Student: What is the target, and where does the binder sit?

Tutor: It is a glyoxalase/extradiol ring-cleavage dioxygenase, possibly one domain of it. A nanobody is modelled against one helix face and the neighboring loops and strands. All structures and binding effects here are computed, and none has been tested experimentally.

Student: Here is the target sequence: MRPFHLALPCANLQETRAFYTNVLGCKVGREDETWVDLDLFGHQLVFHYCGGAVLEQYFNPVDKHQVPMPHFGVILKPQQFDELAARLRGNVNFVIEPCRRFKGTPGEQDTMFFHDNNGYALEFKAFEDDRFIFEPFVD

And the starting nanobody: QLQLVESGGGLVQAGGSMRLSCAASRNVRVIRVGWHRQAPGKQRELVAKIFLELIDYADSVKGRFTISRDNTKNTVYLQMNSLKVEDTAVYYCAALIAATYETYWGQGTQVTVSS

Computed backbone of the complex, before any changes:
Amino acid sequence: MRPFHLALPCANLQETRAFYTNVLGCKVGREDETWVDLDLFGHQLVFHYCGGAVLEQYFNPVDKHQVPMPHFGVILKPQQFDELAARLRGNVNFVIEPCRRFKGTPGEQDTMFFHDNNGYALEFKAFEDDRFIFEPFVD
Amino acid sequence: QLQLVESGGGLVQAGGSMRLSCAASRNVRVIRVGWHRQAPGKQRELVAKIFLELIDYADSVKGRFTISRDNTKNTVYLQMNSLKVEDTAVYYCAALIAATYETYWGQGTQVTVSS
């Protein structure tokens, strides 16, 4: 599987670098005065300094939660999710605390949402059965 | 809602020391928290800020003031040493919530440095 690539603007490159390395545990790839590459669980996440960040959020009600939009993140194996959740506890302000969603359906998953230092919403998920990441649910 | 409660101000002689505290209702490690001050007739200015391990100081206080954080108490401190008369001001704790782009301010605490 080839890595996903995402680039986002940020208002403070040094603070963003610190958040992703110290809070999330990402490794830095390449960097320059105005941008930084981060290894987000094998995917390339890039931040570019833009002088100021403007972020407006839409919230979509899903399964009794107000889900921030847009959001991004990685579908992890259950053990990776649990390890990340433990790392994040006490170190982020969760929008949605680590929890099980869509109980009793094929889409049953663990999920958590939080904001980064820029206000971007991140979601990490883990499925009980990775088959249902892409496969349609059967009757 | 983020709430900030300041304490620790008062009267001190020049050359003395004082410690300000800012207790927050949320985790302070991942929020940009800063101390600002406003002297009579002057504009409010940043004194020090902290976010994770990143700390910045105004040039006028470098080497004399130290900002620090106790994550277990959600409290940010400003240790002020070698105080000068020109440090006299109302000191404000401030926090920026990036997700809402809102700045929250404490009510301020007076620091008066007498010669």

How are positions counted?

Tutor: Sequentially along each chain, without antibody numbering. Every change is in the nanobody, whose binding loops are CDR1, CDR2 and CDR3. Each trial builds on the best design so far and is compared with it.

Student: What happens with L to D at position 52 and L to V at position 54?

Tutor: Predicted affinity decreases. In CDR2, L52 rests against the target's A18, F19 and V23, and L54 against its Q14, E15 and A18. The variant has no reliable pose, but a charge on that greasy patch and a shorter neighbor probably cover the helix less well.

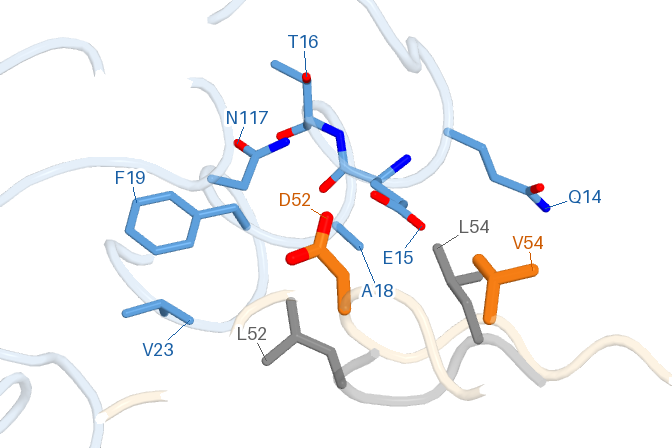
L to D at position 52 and L to V at position 54, overlaid on the earlier pose, with old side chains gray, new ones orange and target residues, including A18 and F19, blue. Here and below, any dashes link polar atoms that lie close in one sampled model; some don't hold up in repeat predictions, and the text doesn't count them.

Student: And V to D at position 30 with R to F at position 32?

Tutor: Predicted affinity decreases sharply. In CDR1, V30 touches target N91 and V92, while R32 forms a salt bridge with target E15. No dependable placement emerges. Phenylalanine cannot keep that bridge, and aspartate may be costly to bury.

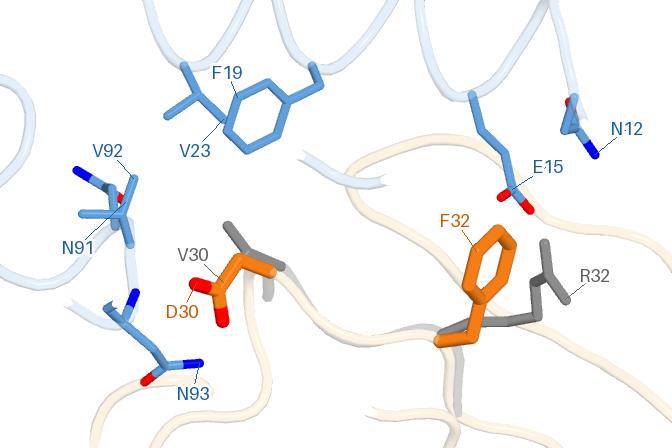
V to D at position 30 and R to F at position 32, overlaid on the earlier pose near target E15, N91 and V92.

Student: What about R to P at position 32 and A to P at position 99?

Tutor: There is a large decrease in predicted affinity. The charge that pairs with target E15 is gone, and A99 in CDR3 had lain against target H115. The new contacts are uncertain, though prolines could distort both loops.

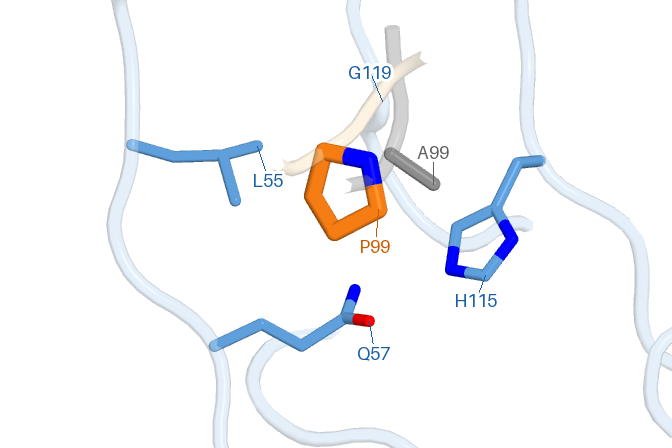
A to P at position 99, near target H115 and G119.

Student: N to W at position 27, with R to Y at position 32?

Tutor: Predicted affinity decreases greatly, leaving no trustworthy pose. N27 in CDR1 had hydrogen-bonded to the backbone of target G90. Bulky tryptophan may not fit there, and tyrosine lacks arginine's charge.

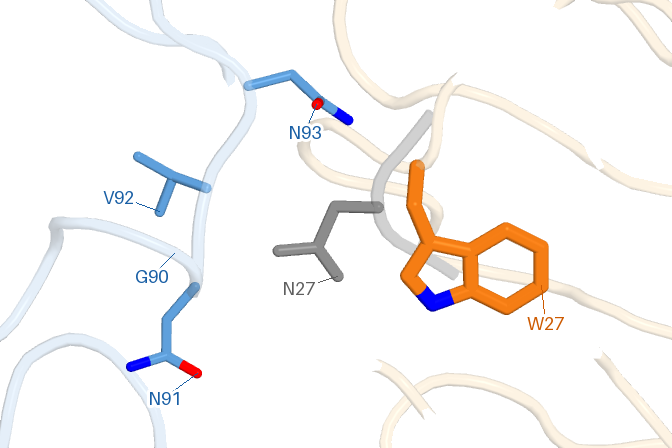
N to W at position 27, overlaid on the earlier pose beside target G90 to N93.

Student: How about V to E at position 30 and L to F at position 52?

Tutor: The pair decreases predicted affinity steeply. Without a reliable pose, I can only infer that glutamate is poorly accommodated by target N91 and V92, or that phenylalanine crowds leucine's place on the helix.

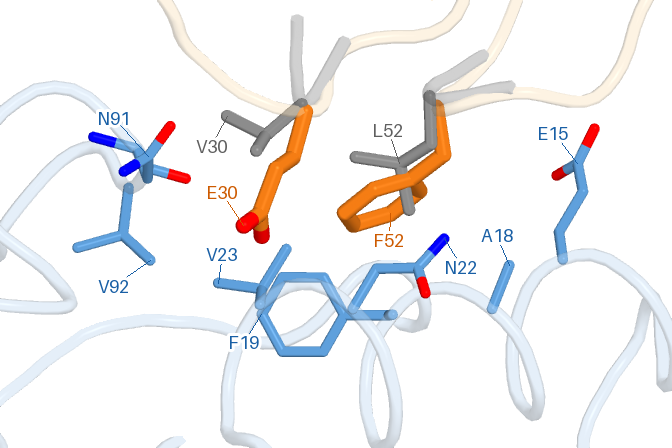
V to E at position 30 and L to F at position 52, overlaid on the earlier pose near target F19, V23 and N91.

Student: What does E to G at position 53 do?

Tutor: Alone, it causes a large decrease in predicted affinity. E53 in CDR2 hydrogen-bonds to target N22. The variant cannot be placed with confidence, but glycine removes that side chain and may loosen the loop carrying its hydrophobic neighbors.

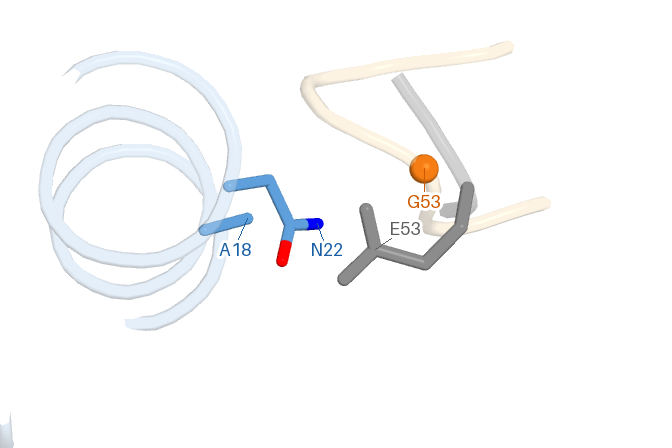
E to G at position 53, overlaid on the earlier pose beside target A18 and N22.

Student: And N to S at position 27 with L to K at position 54?

Tutor: Predicted affinity decreases markedly, and the pose is unresolved. Serine may be too short to reach target G90, while lysine puts a flexible, charged group where leucine covered the helix. None of the changes up to here is kept.

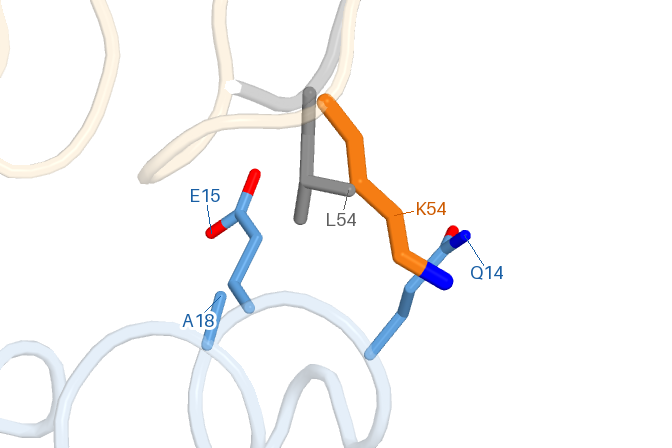
L to K at position 54, overlaid on the earlier pose near target Q14, E15 and A18.

Student: What about R to L at position 29 and V to T at position 30?

Tutor: Predicted affinity increases, and both CDR1 changes carry forward. R29's hydrogen bond to target N91 gives way to packing by leucine. Where valine touched target N91 and V92, T30 meets target F19 and hydrogen-bonds to the N91 backbone. Threonine adds a hydroxyl at about valine's size, which plausibly suits this partly polar spot, though neither change is isolated. Binder N27 also gains a backbone hydrogen bond with target N93, and binder Y101 bonds to the backbone of target V54.

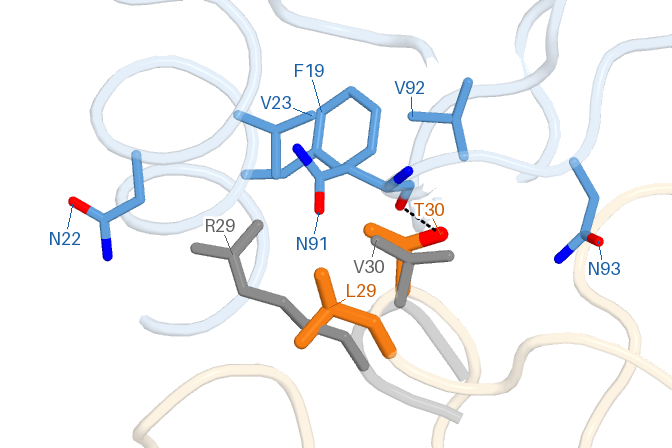
R to L at position 29 and V to T at position 30, near target F19, N91 and V92.

Student: Y to R at position 101?

Tutor: This increases predicted affinity and joins the best design so far. In CDR3, tyrosine lay against target A53 and bonded to V54, whereas arginine only grazes target V54, L55 and E56. Attraction to acidic E56 may help, but these sparse contacts do not explain the gain.

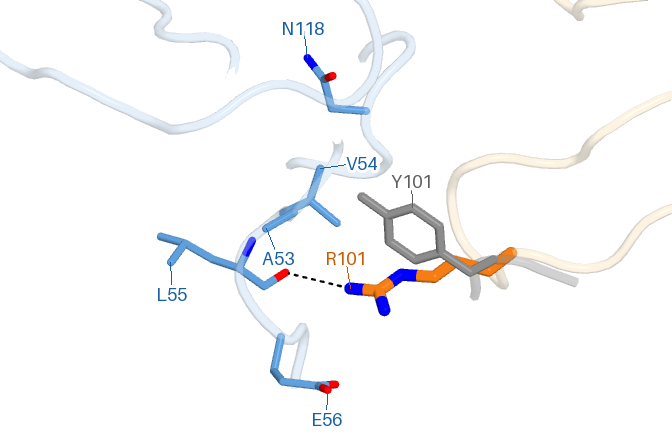
Y to R at position 101, beside target A53 to E56.

Student: How do R to K at position 32 and A to T at position 99 fare?

Tutor: Predicted affinity decreases, so both are dropped. K32 still forms a salt bridge with target E15 and also packs against it, and T99 still touches target H115. The contacts give no clear reason for the loss.

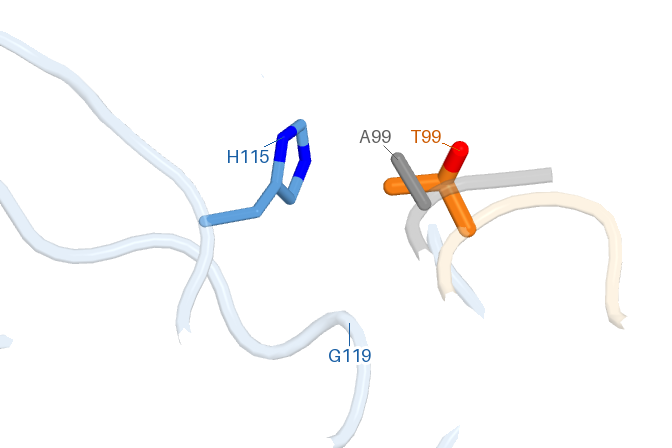
A to T at position 99, near target H115 and G119.

Student: And I to Y at position 31 with F to H at position 51?

Tutor: A large decrease in predicted affinity follows, with no credible pose. I31 in CDR1 only brushes target N93, but F51 in CDR2 nestles against target E15, F19 and N117. Smaller, more polar histidine may fill that space poorly, although the tyrosine could also contribute.

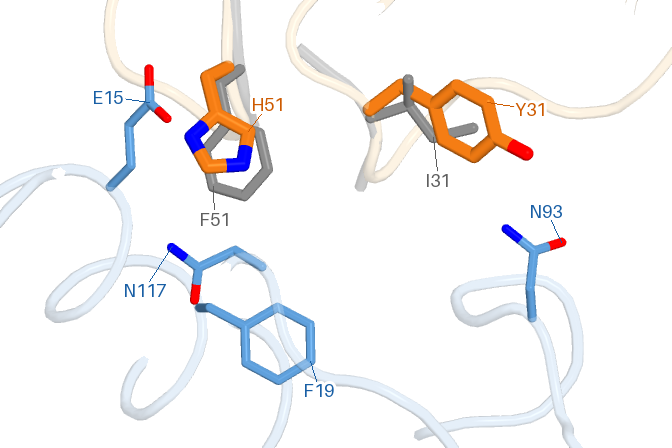
I to Y at position 31 and F to H at position 51, overlaid on the earlier pose near target F19, N93 and N117.

Student: F to K at position 51, with R to F at position 101?

Tutor: Predicted affinity decreases strongly, and the new contacts are unclear. Lysine offers no ring to lay against target F19, and phenylalanine removes the positive charge near target E56. Either could matter.

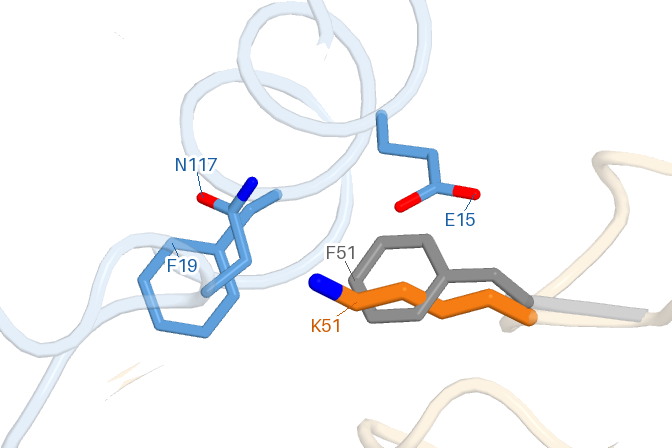
F to K at position 51, overlaid on the earlier pose near target E15, F19 and N117.

Student: What about L to R at position 29 and L to Y at position 96?

Tutor: Predicted affinity increases, and both are kept. L29 packed against target N91, while the restored arginine only skims target N22, V23 and N91. Position 96 in CDR3 has no consistent target contact before or after. However, binder R101 now forms a salt bridge with target E56. Tyrosine might help by shaping CDR3, but the two changes cannot be separated.

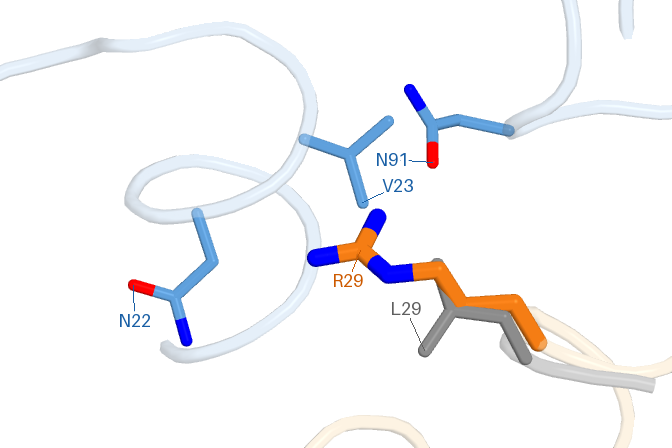
L to R at position 29, near target N22, V23 and N91.

Student: And I to L at position 31 with R to Y at position 32?

Tutor: Here predicted affinity decreases. L31, like isoleucine, hardly reaches target N93. Y32 packs against and hydrogen-bonds to target E15 and N117, but the salt bridge is lost, suggesting that neutral contacts may not replace the charge pair.

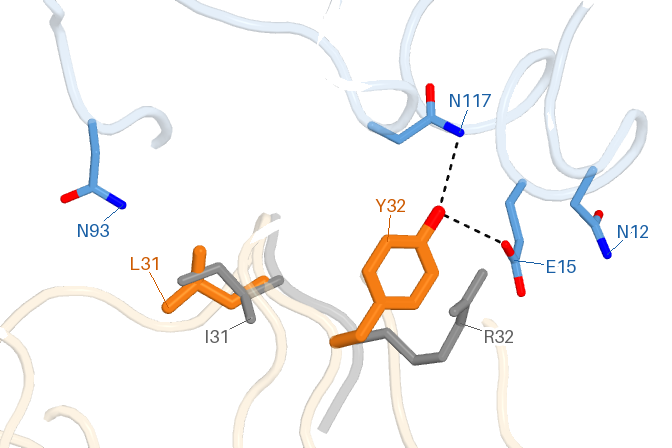
I to L at position 31 and R to Y at position 32, near target E15, N93 and N117.

Student: F to P at position 51, with A to G at position 99?

Tutor: Predicted affinity decreases sharply, without a reliable pose. Proline removes the ring facing target F19, and glycine the methyl group against target H115. Both may also alter loop shape.

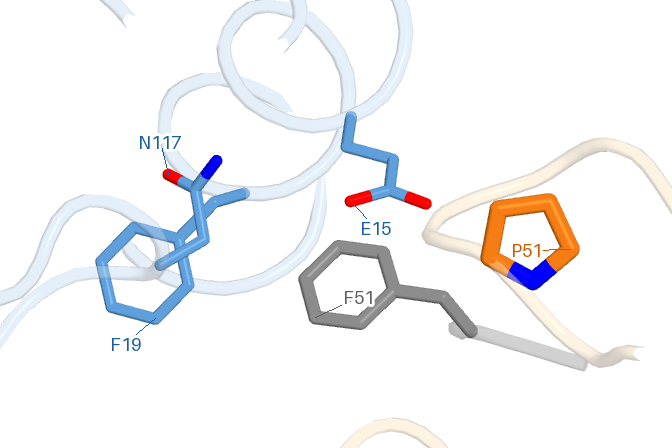
F to P at position 51, overlaid on the earlier pose near target E15, F19 and N117.

Student: Which design ranks highest overall?

Tutor: The one from the thirteenth trial, which differs from the start by T30, Y96 and R101. Its predicted affinity is far higher than the start's, and its interface is modelled with moderate confidence.

Its sequence is: QLQLVESGGGLVQAGGSMRLSCAASRNVRTIRVGWHRQAPGKQRELVAKIFLELIDYADSVKGRFTISRDNTKNTVYLQMNSLKVEDTAVYYCAAYIAATRETYWGQGTQVTVSS

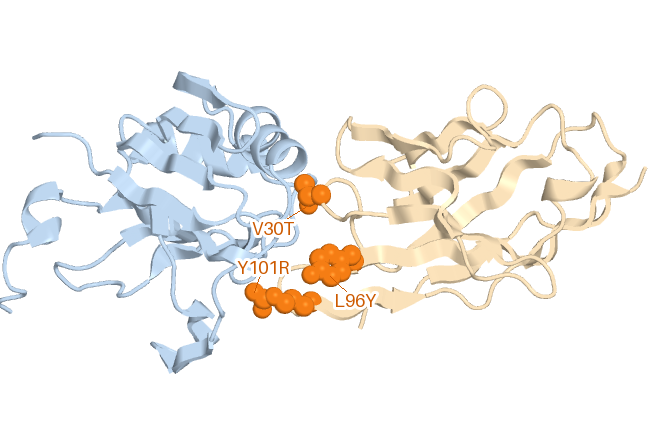
The final complex, with the target pale blue, the binder pale orange and side chains that differ from the start as orange spheres.

Student: So what does this target want from a binder?

Tutor: The predictions favor hydrophobic cover for the helix, from the binder's aromatic F51 and aliphatic L52 and L54, with E53 bonding to target N22. They favor arginines at 32 and 101, opposite target E15 and E56, and compact polar N27 and T30 along the backbone of target G90 to N93. Small A98 and A99 sit against target N118 and H115, while Y96 may help indirectly.

They disfavor glycine at 53, acidic residues at 30, losing the phenyl ring at 51, charges at 52 or 54, and replacing R32, even with lysine. Apart from glycine at 53, those warnings come from paired changes, so each position's share remains an inference.